The target is a DUF4180 domain-containing protein from Alphaproteobacteria.

Target sequence: MTGQVTDIGALRAFVWNAEGPLLATSRDASDLVGEAFSADARLVVVPVERLGGDFLKLSSGLAGEVLQKFVNYGLKIAILGDVSAASAASGPLRDFIYESNRGKSVWFAPDMAALEALVARG

Starting nanobody, numbered sequentially along the chain: QLQLVESGGGLVQAGGSMRLSCAASGFSDNLRMGWHRQAPGKQRELVAKIFAPFLKYDDSVKGRFTISRDNTKNTVYLQMNSLKVEDTAVYYCAALIFEDLSPYRYWGQGTQVTVSS

Predicted complex (target, then binder):
């Protein structure tokens, strides 16, 4: 899996390319943690195009499992892109995004400018 | 205060083995740690790093060197097998810590490894 290293605010970030295999399993998440470690990154950015189909369905358990893995390794993770349709269709997802964005570890941002604002808030 | 103390270097014949140790003090968690080396006239380069269970090796040492960590002693090891003259360098233990969102790399004093033919 490949991506690019860039700074987003004060954070060294590993940003996955929008094209590539989906993040669909716990093993995929572990591989991504390893890539972030190889890049000495503090923040991992996953474009919505790379999410497995069940990621945004909270009942699948995939988002919880993946995001907890990043938190357990002391990494921040951001989902980058438009999830408004999914959020509108699911109260639990809307609530999860709201609570996540109030924290410091898991962020949902519709674009890079929004992500930069979340990073700057701290 | 984070401190890194290397040991285990010295002189060894080509084809031989050597084990380096790095004891870390002044921190309590699984840290991103590793080994770099600097040969005469060259830049300091990554050899191997560990953030258990994740590992990374430079291609030039893959299959010959093994990095490991003993959490009970807060110590990182570099087992170097099938040593070549080109492995001759000063080897530095390193740790990477993120403070106030910025990366901070800490270095040991270094230990000389000399591989003779």
């Amino acid at each position: 899996m490949t991506g690019q290293v860039t700074d987003i605010g004060a954070l060294r970030a590993f940003v996955w390319n929008a094209e590539g295999p989906l993040l669909a399993t716990s093993r995929d998440a572990s591989d991504l943690v390893g890539e972030a470690f190889s890049a000495d990154a503090r923040l991992v950015v996953v474009p919505v195009e790379r999410l497995g189909g069940d990621f945004l369905k909270l009942s699948s358990g995939l988002a919880g499992e993946v995001l907890q893995k990043f938190v357990n390794y002391g990494l921040k993770i951001a989902i980058l892109g438009d999830v408004s349709a999914a959020s509108a269709a699911s109260g639990p997802l809307r609530d999860f995004i709201y609570e996540s964005n109030r924290g410091k570890s898991v962020w949902f941002a519709p674009d890079m400018a929004a992500l930069e604002a979340l990073v700057a808030r701290g | 205060q984070l401190q890194l103390v290397e040991s285990g270097g010295g002189l060894v014949q080509a084809g031989g083995s050597m084990r380096l140790s790095c004891a870390a003090s002044g921190f309590s968690d699984n840290l991103r740690m590793g080994w770099h080396r600097q040969a005469p006239g060259k830049q300091r380069e990554l050899v191997a790093k560990i953030f258990a269970p994740f590992l990374k090796y430079d291609d030039s040492v893959k299959g010959r060197f093994t990095i490991s960590r003993d959490n009970t002693k807060n110590t990182v090891y570099l087992q170097m097998n099938s040593l070549k003259v080109e492995d001759t360098a000063v080897y530095y233990c390193a740790a990477l810590i993120f403070e106030d969102l910025s990366p901070y790399r800490y270095w040991g004093q270094g230990t000389q490894v000399t591989v003779s033919s």

The structures and binding effects here are all model predictions, and experiments might show something different.

## Mutant 1: Ala52Leu

We begin in the binder's CDR2 with Ala52Leu, where alanine only grazes the target's Tyr73. The mutant is a better predicted binder and becomes our baseline. Leucine also just grazes Tyr73, so local contacts don't explain the gain, though over in CDR3 the backbone of Asp100 now hydrogen-bonds to target Arg42.

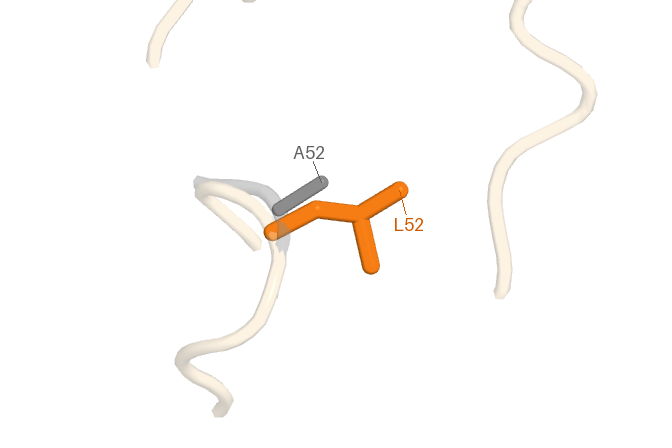
Ala52Leu, with the old side chain gray and the new one orange; target residues, blue in close-ups, are too distant to appear here. Throughout, dashed lines are the polar contacts of just the one model drawn; the text goes by what most predictions agree on, which may be fewer bonds.

## Mutant 2: Leu101Phe

Next, Leu101Phe changes a CDR3 residue resting against target Ala10 and Leu11. By the model, binding is less likely, so we keep leucine. The ring retains Leu11 but trades Ala10 for Gly122, perhaps an awkward fit for the loop as it stands.

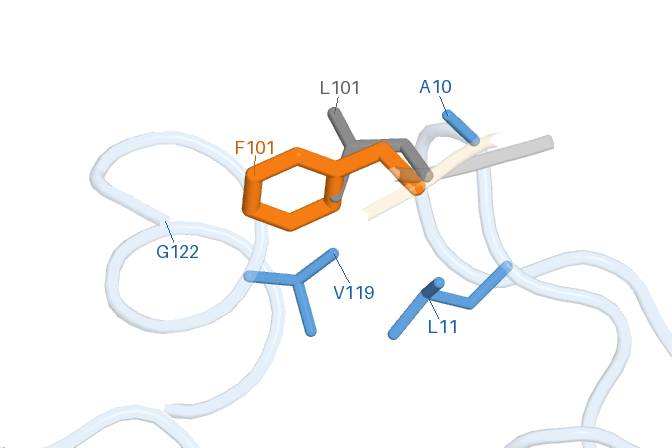
Leu101Phe with target Ala10, Leu11, Val119 and Gly122.

## Mutant 3: Leu96Tyr and Arg105Gly

Both CDR3 replacements concern target Asp40, which Leu96 touches and Arg105 holds in a salt bridge. The result is a far poorer predicted binder, with no reliable placement on the target. Glycine cannot form that bridge and tyrosine may crowd the site, but we can't separate their effects.

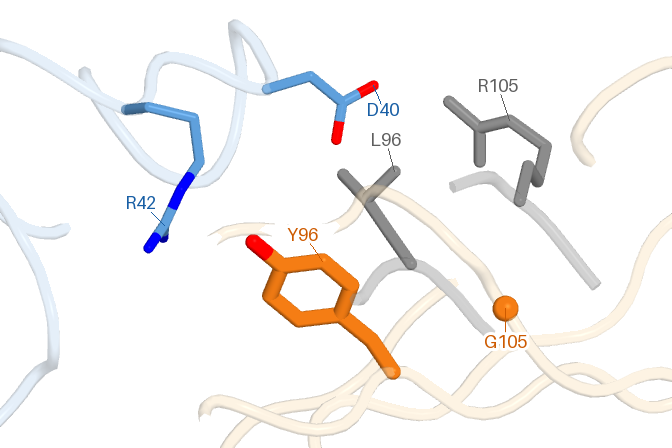
Leu96Tyr and Arg105Gly with target Asp40 and Arg42.

## Mutant 4: Lys49Arg and Asp100Glu

These replacements both preserve charge. In CDR2, Lys49 lies against target Phe37 and Ser38, hydrogen-bonds to their backbones and pairs with Asp40, while the binder's Asp100 backbone bonds to target Arg42. The model finds binding far less likely and cannot settle on a complex. Possibly arginine's broader tip disrupts lysine's network, though this pair alone can't establish that.

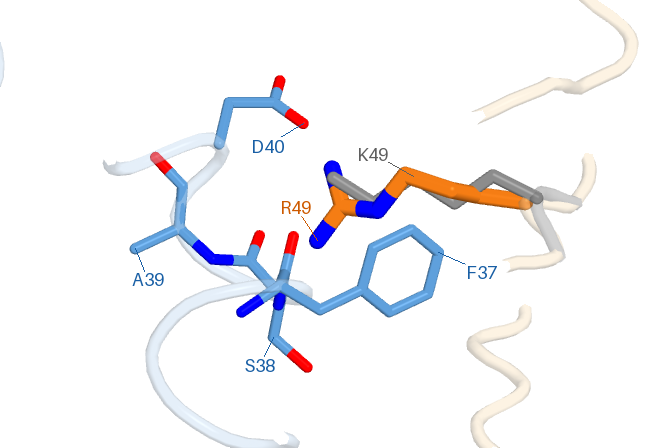
Lys49Arg, overlaid on the baseline's pose, with target Phe37, Ser38, Ala39 and Asp40.

## Mutant 5: Leu52Val and Phe54Leu

Now two CDR2 side chains shrink. Leu52 skims target Tyr73, whereas Phe54 covers Ser30, Val33, Gly34, Phe37 and Tyr73 on the target's helices. We get a much poorer predicted binder and no trustworthy structure. Losing the broad ring is the likelier cause, given how much it covers.

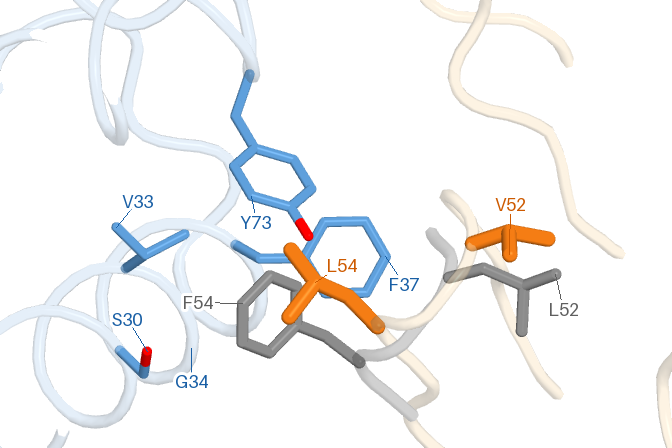
Leu52Val and Phe54Leu with target Ser30, Val33, Gly34, Phe37 and Tyr73.

## Mutant 6: Pro103Thr

What about a CDR3 residue with no consistent target contact? Pro103Thr gives a far better predicted binder, and we carry it forward. Threonine only brushes target Arg42, but the binder's Ser102 gains a backbone hydrogen bond to that arginine, while Leu101 leaves target Ala10. Removing proline's constraint may let the loop settle more comfortably.

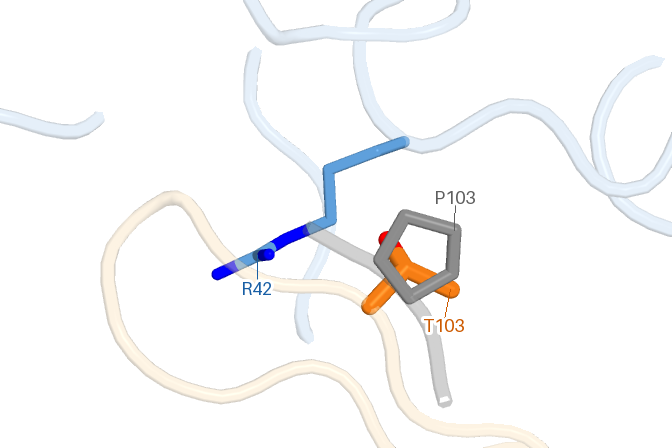
Pro103Thr with target Arg42.

## Mutant 7: Ile50Trp

Ile50Trp enlarges a CDR2 residue that hardly reaches target Phe37. This mutant is much less likely to bind, by the model, and its placement is uncertain. Tryptophan's bulk may displace its neighbours Lys49 and Phe51, which both contact the target.

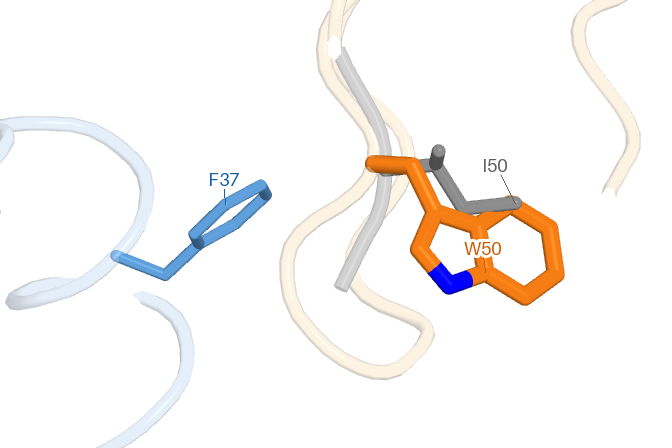
Ile50Trp, overlaid on the baseline's pose, with target Phe37.

## Mutant 8: Phe54Asn and Lys56Tyr

Staying in CDR2, we replace Phe54, which lies across target Val33, Gly34, Phe37 and Tyr73, and Lys56, which touches target Ser38 and bonds to its backbone. Predicted binding is far poorer, with no dependable complex to inspect. A small polar asparagine probably suits this hydrophobic patch badly, although losing lysine may also matter.

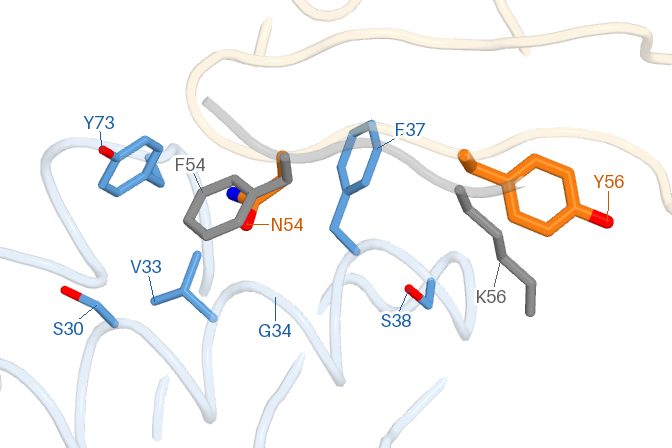
Phe54Asn and Lys56Tyr with target Val33, Gly34, Phe37, Ser38 and Tyr73.

## Mutant 9: Phe98Leu

Phe98Leu replaces a CDR3 ring lying against target Ala41 and Arg42. The model makes binding much less likely. Leucine keeps only Arg42, and although binder Thr103 gains a hydrogen bond there, Leu96 and Arg105 both lose target Asp40. The ring may therefore help position the surrounding loop.

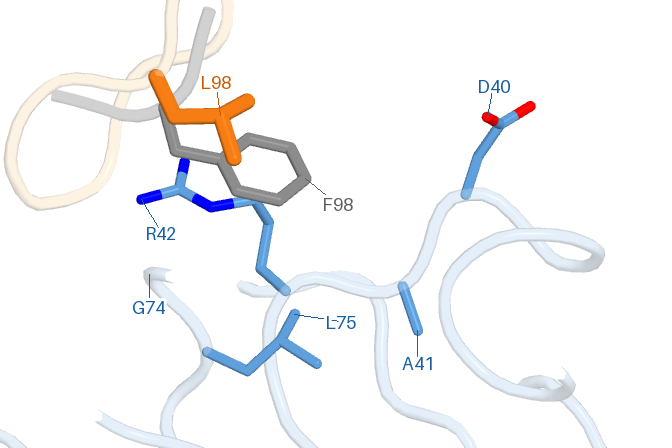
Phe98Leu with target Asp40, Ala41, Arg42, Gly74 and Leu75.

## Mutant 10: Ser102Thr

Ser102Thr adds a methyl group to a CDR3 residue whose backbone bonds to target Arg42. The mutant is about as likely to bind, by the model, and serine stays. Threonine makes only glancing contact with Arg42, suggesting that this particular hydrogen bond is dispensable.

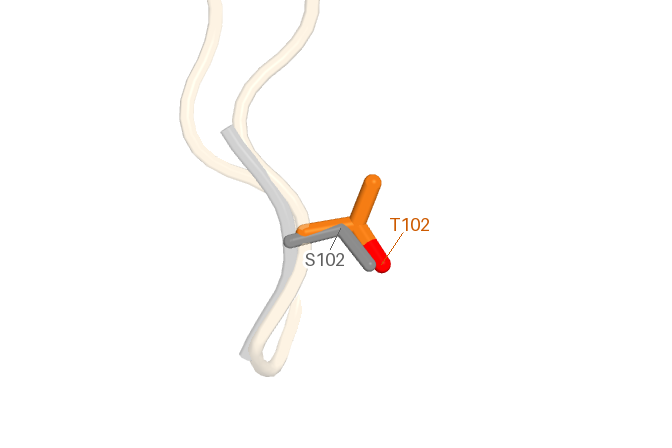
Ser102Thr, with no target residue near enough to draw.

## Mutant 11: Phe98Gln and Thr103Glu

In CDR3, we now replace Phe98, which meets target Ala41 and Arg42, and Thr103, which brushes Arg42. This is a poorer predicted binder. Gln98 keeps only Arg42, Glu103 forms no salt bridge with it, and binder Leu96 loses target Asp40. That again fits a supporting role for the ring, though either replacement could contribute.

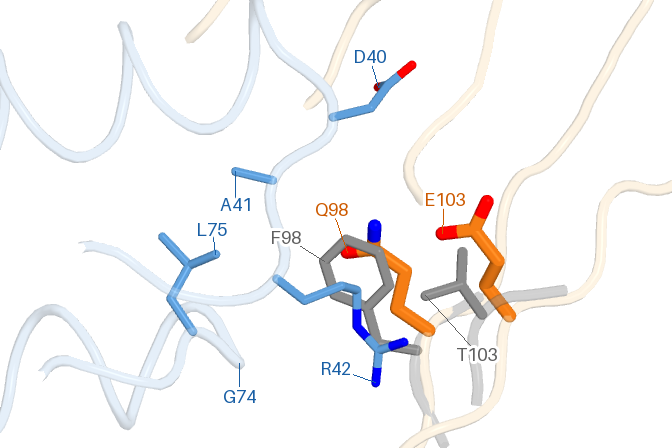
Phe98Gln and Thr103Glu with target Asp40, Ala41, Arg42, Gly74 and Leu75.

## Mutant 12: Arg32Gln and Pro53Glu

Arg32, in CDR1, touches target Phe37 and bonds to the backbone of Tyr73, while Pro53, in CDR2, leans on that tyrosine. Replacing both yields a far poorer predicted binder.

Glu53 keeps the Tyr73 contact and adds a hydrogen bond, and binder Leu52 closes in too. But Gln32 retains only Phe37, and the binder's Lys49 and Leu96 lose target Ser38 and Asp40, respectively. Arginine's reach may help align this whole face.

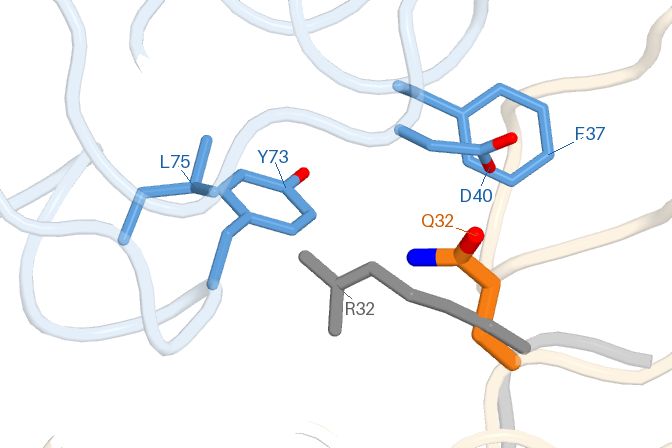
Arg32Gln with target Phe37, Asp40, Tyr73 and Leu75.

## Mutant 13: Phe54Met

Phe54Met puts a flexible hydrophobic chain where the CDR2 ring covers target Val33, Gly34, Phe37 and Tyr73. Binding becomes far less likely in the model. Methionine misses Gly34, and binder Arg32 loses target Phe37, although Leu101 picks up target Gly122. Hydrophobicity alone seems insufficient, perhaps because a flat ring fits better over glycine's exposed backbone.

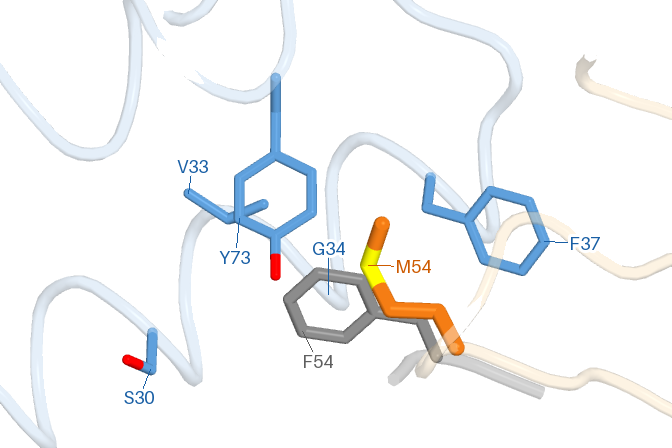
Phe54Met with target Ser30, Val33, Gly34, Phe37 and Tyr73.

## Mutant 14: Phe54Tyr and Phe98Arg

Here the binder's Phe54, on that same helical patch, gains a hydroxyl, and Phe98, against target Ala41 and Arg42, becomes arginine. The mutant is a much poorer predicted binder that the model cannot place reliably. Burying the hydroxyl could be costly, as could putting a positive charge beside Arg42.

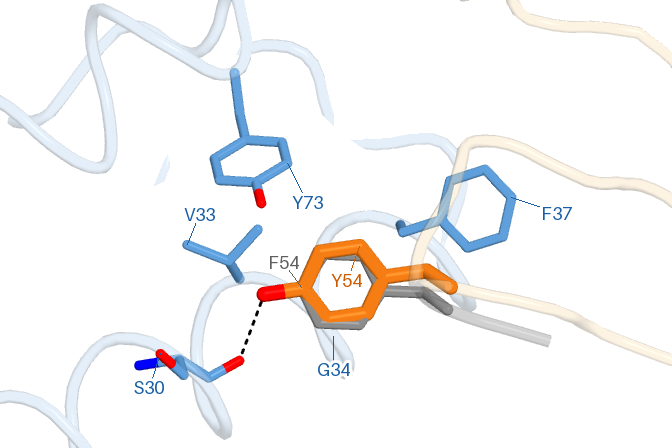
Phe54Tyr with target Ser30, Val33, Gly34, Phe37 and Tyr73.

## Mutant 15: Pro53Glu and Leu101Phe

Two familiar replacements now meet, at binder Pro53, against target Tyr73, and binder Leu101, against target Leu11. Together they make a better predicted binder and our new baseline.

Glu53 touches and hydrogen-bonds to Tyr73, and binder Leu52 settles against it, though Arg32 loses target Phe37. Phe101 nestles among the target's Leu11, Lys76, Lys104, Trp107, Val119 and Gly122. Perhaps removing Pro103 lets the ring reach a site it missed in mutant 2, but neither replacement is tested alone on this background.

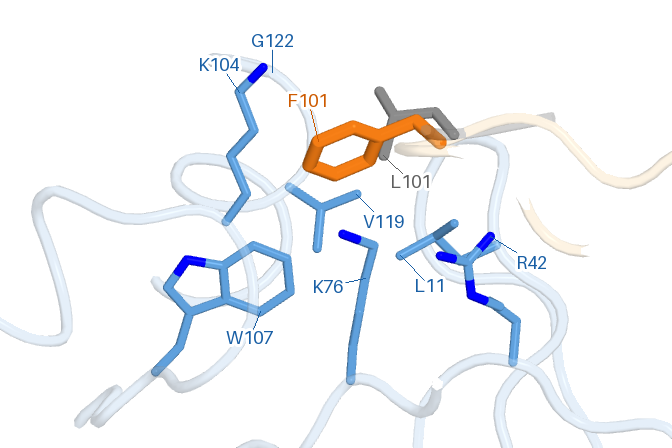
Leu101Phe with target Leu11, Arg42, Lys76, Lys104, Trp107, Val119 and Gly122.

## Mutant 16: Asp100Glu

Asp100Glu lengthens a CDR3 residue whose backbone bonds to target Arg42 and Lys76. Predicted binding is essentially unchanged, so the baseline stands. Glutamate keeps the Lys76 bond, adds a salt bridge there and touches target Lys104. However, backbone bonding to Arg42 shifts from binder positions 100 and 102 to Glu99, and Phe101 loses target Val119. The gains and losses may simply cancel.

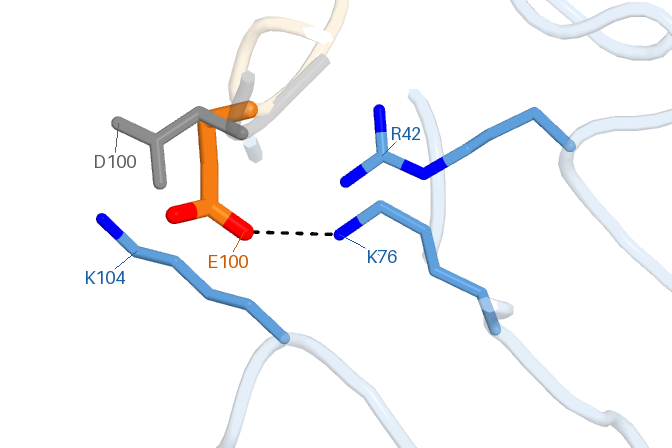
Asp100Glu with target Arg42, Lys76 and Lys104.

## What the predictions favor

The best design is mutant 15, a far better predicted binder than the start, carrying Ala52Leu, Pro53Glu, Leu101Phe and Pro103Thr.

Final sequence: QLQLVESGGGLVQAGGSMRLSCAASGFSDNLRMGWHRQAPGKQRELVAKIFLEFLKYDDSVKGRFTISRDNTKNTVYLQMNSLKVEDTAVYYCAALIFEDFSTYRYWGQGTQVTVSS

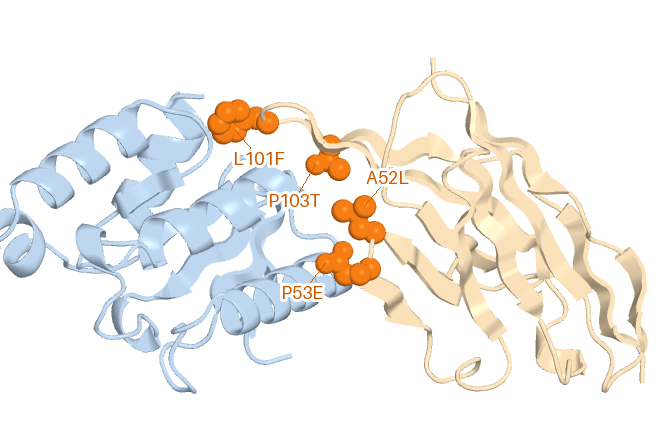
The final complex, with the target pale blue, the binder pale orange and side chains that differ from the start as orange spheres.

So what does this target want? On its helical patch around Phe37 and Tyr73, the predictions favor aromatic cover from the binder's Phe54, alongside Phe51, with Leu52 and Glu53 meeting Tyr73. They also favor keeping the nearby polar network, in which binder Arg32 reaches the Tyr73 backbone and Lys49 and Arg105 pair with target Asp40, flanked by Leu96. The evidence for that network comes only from paired replacements.

In CDR3, the predictions favor Phe98 against target Arg42, threonine over proline at 103 and, in that setting and together with Glu53, a phenylalanine at 101 reaching toward target Trp107. Binder positions 100 and 102 bond through their backbones and tolerate the conservative changes tried. By the model, the things to avoid are giving up phenylalanine at 54 or 98, even for another hydrophobic residue, and putting a side chain as bulky as tryptophan at 50.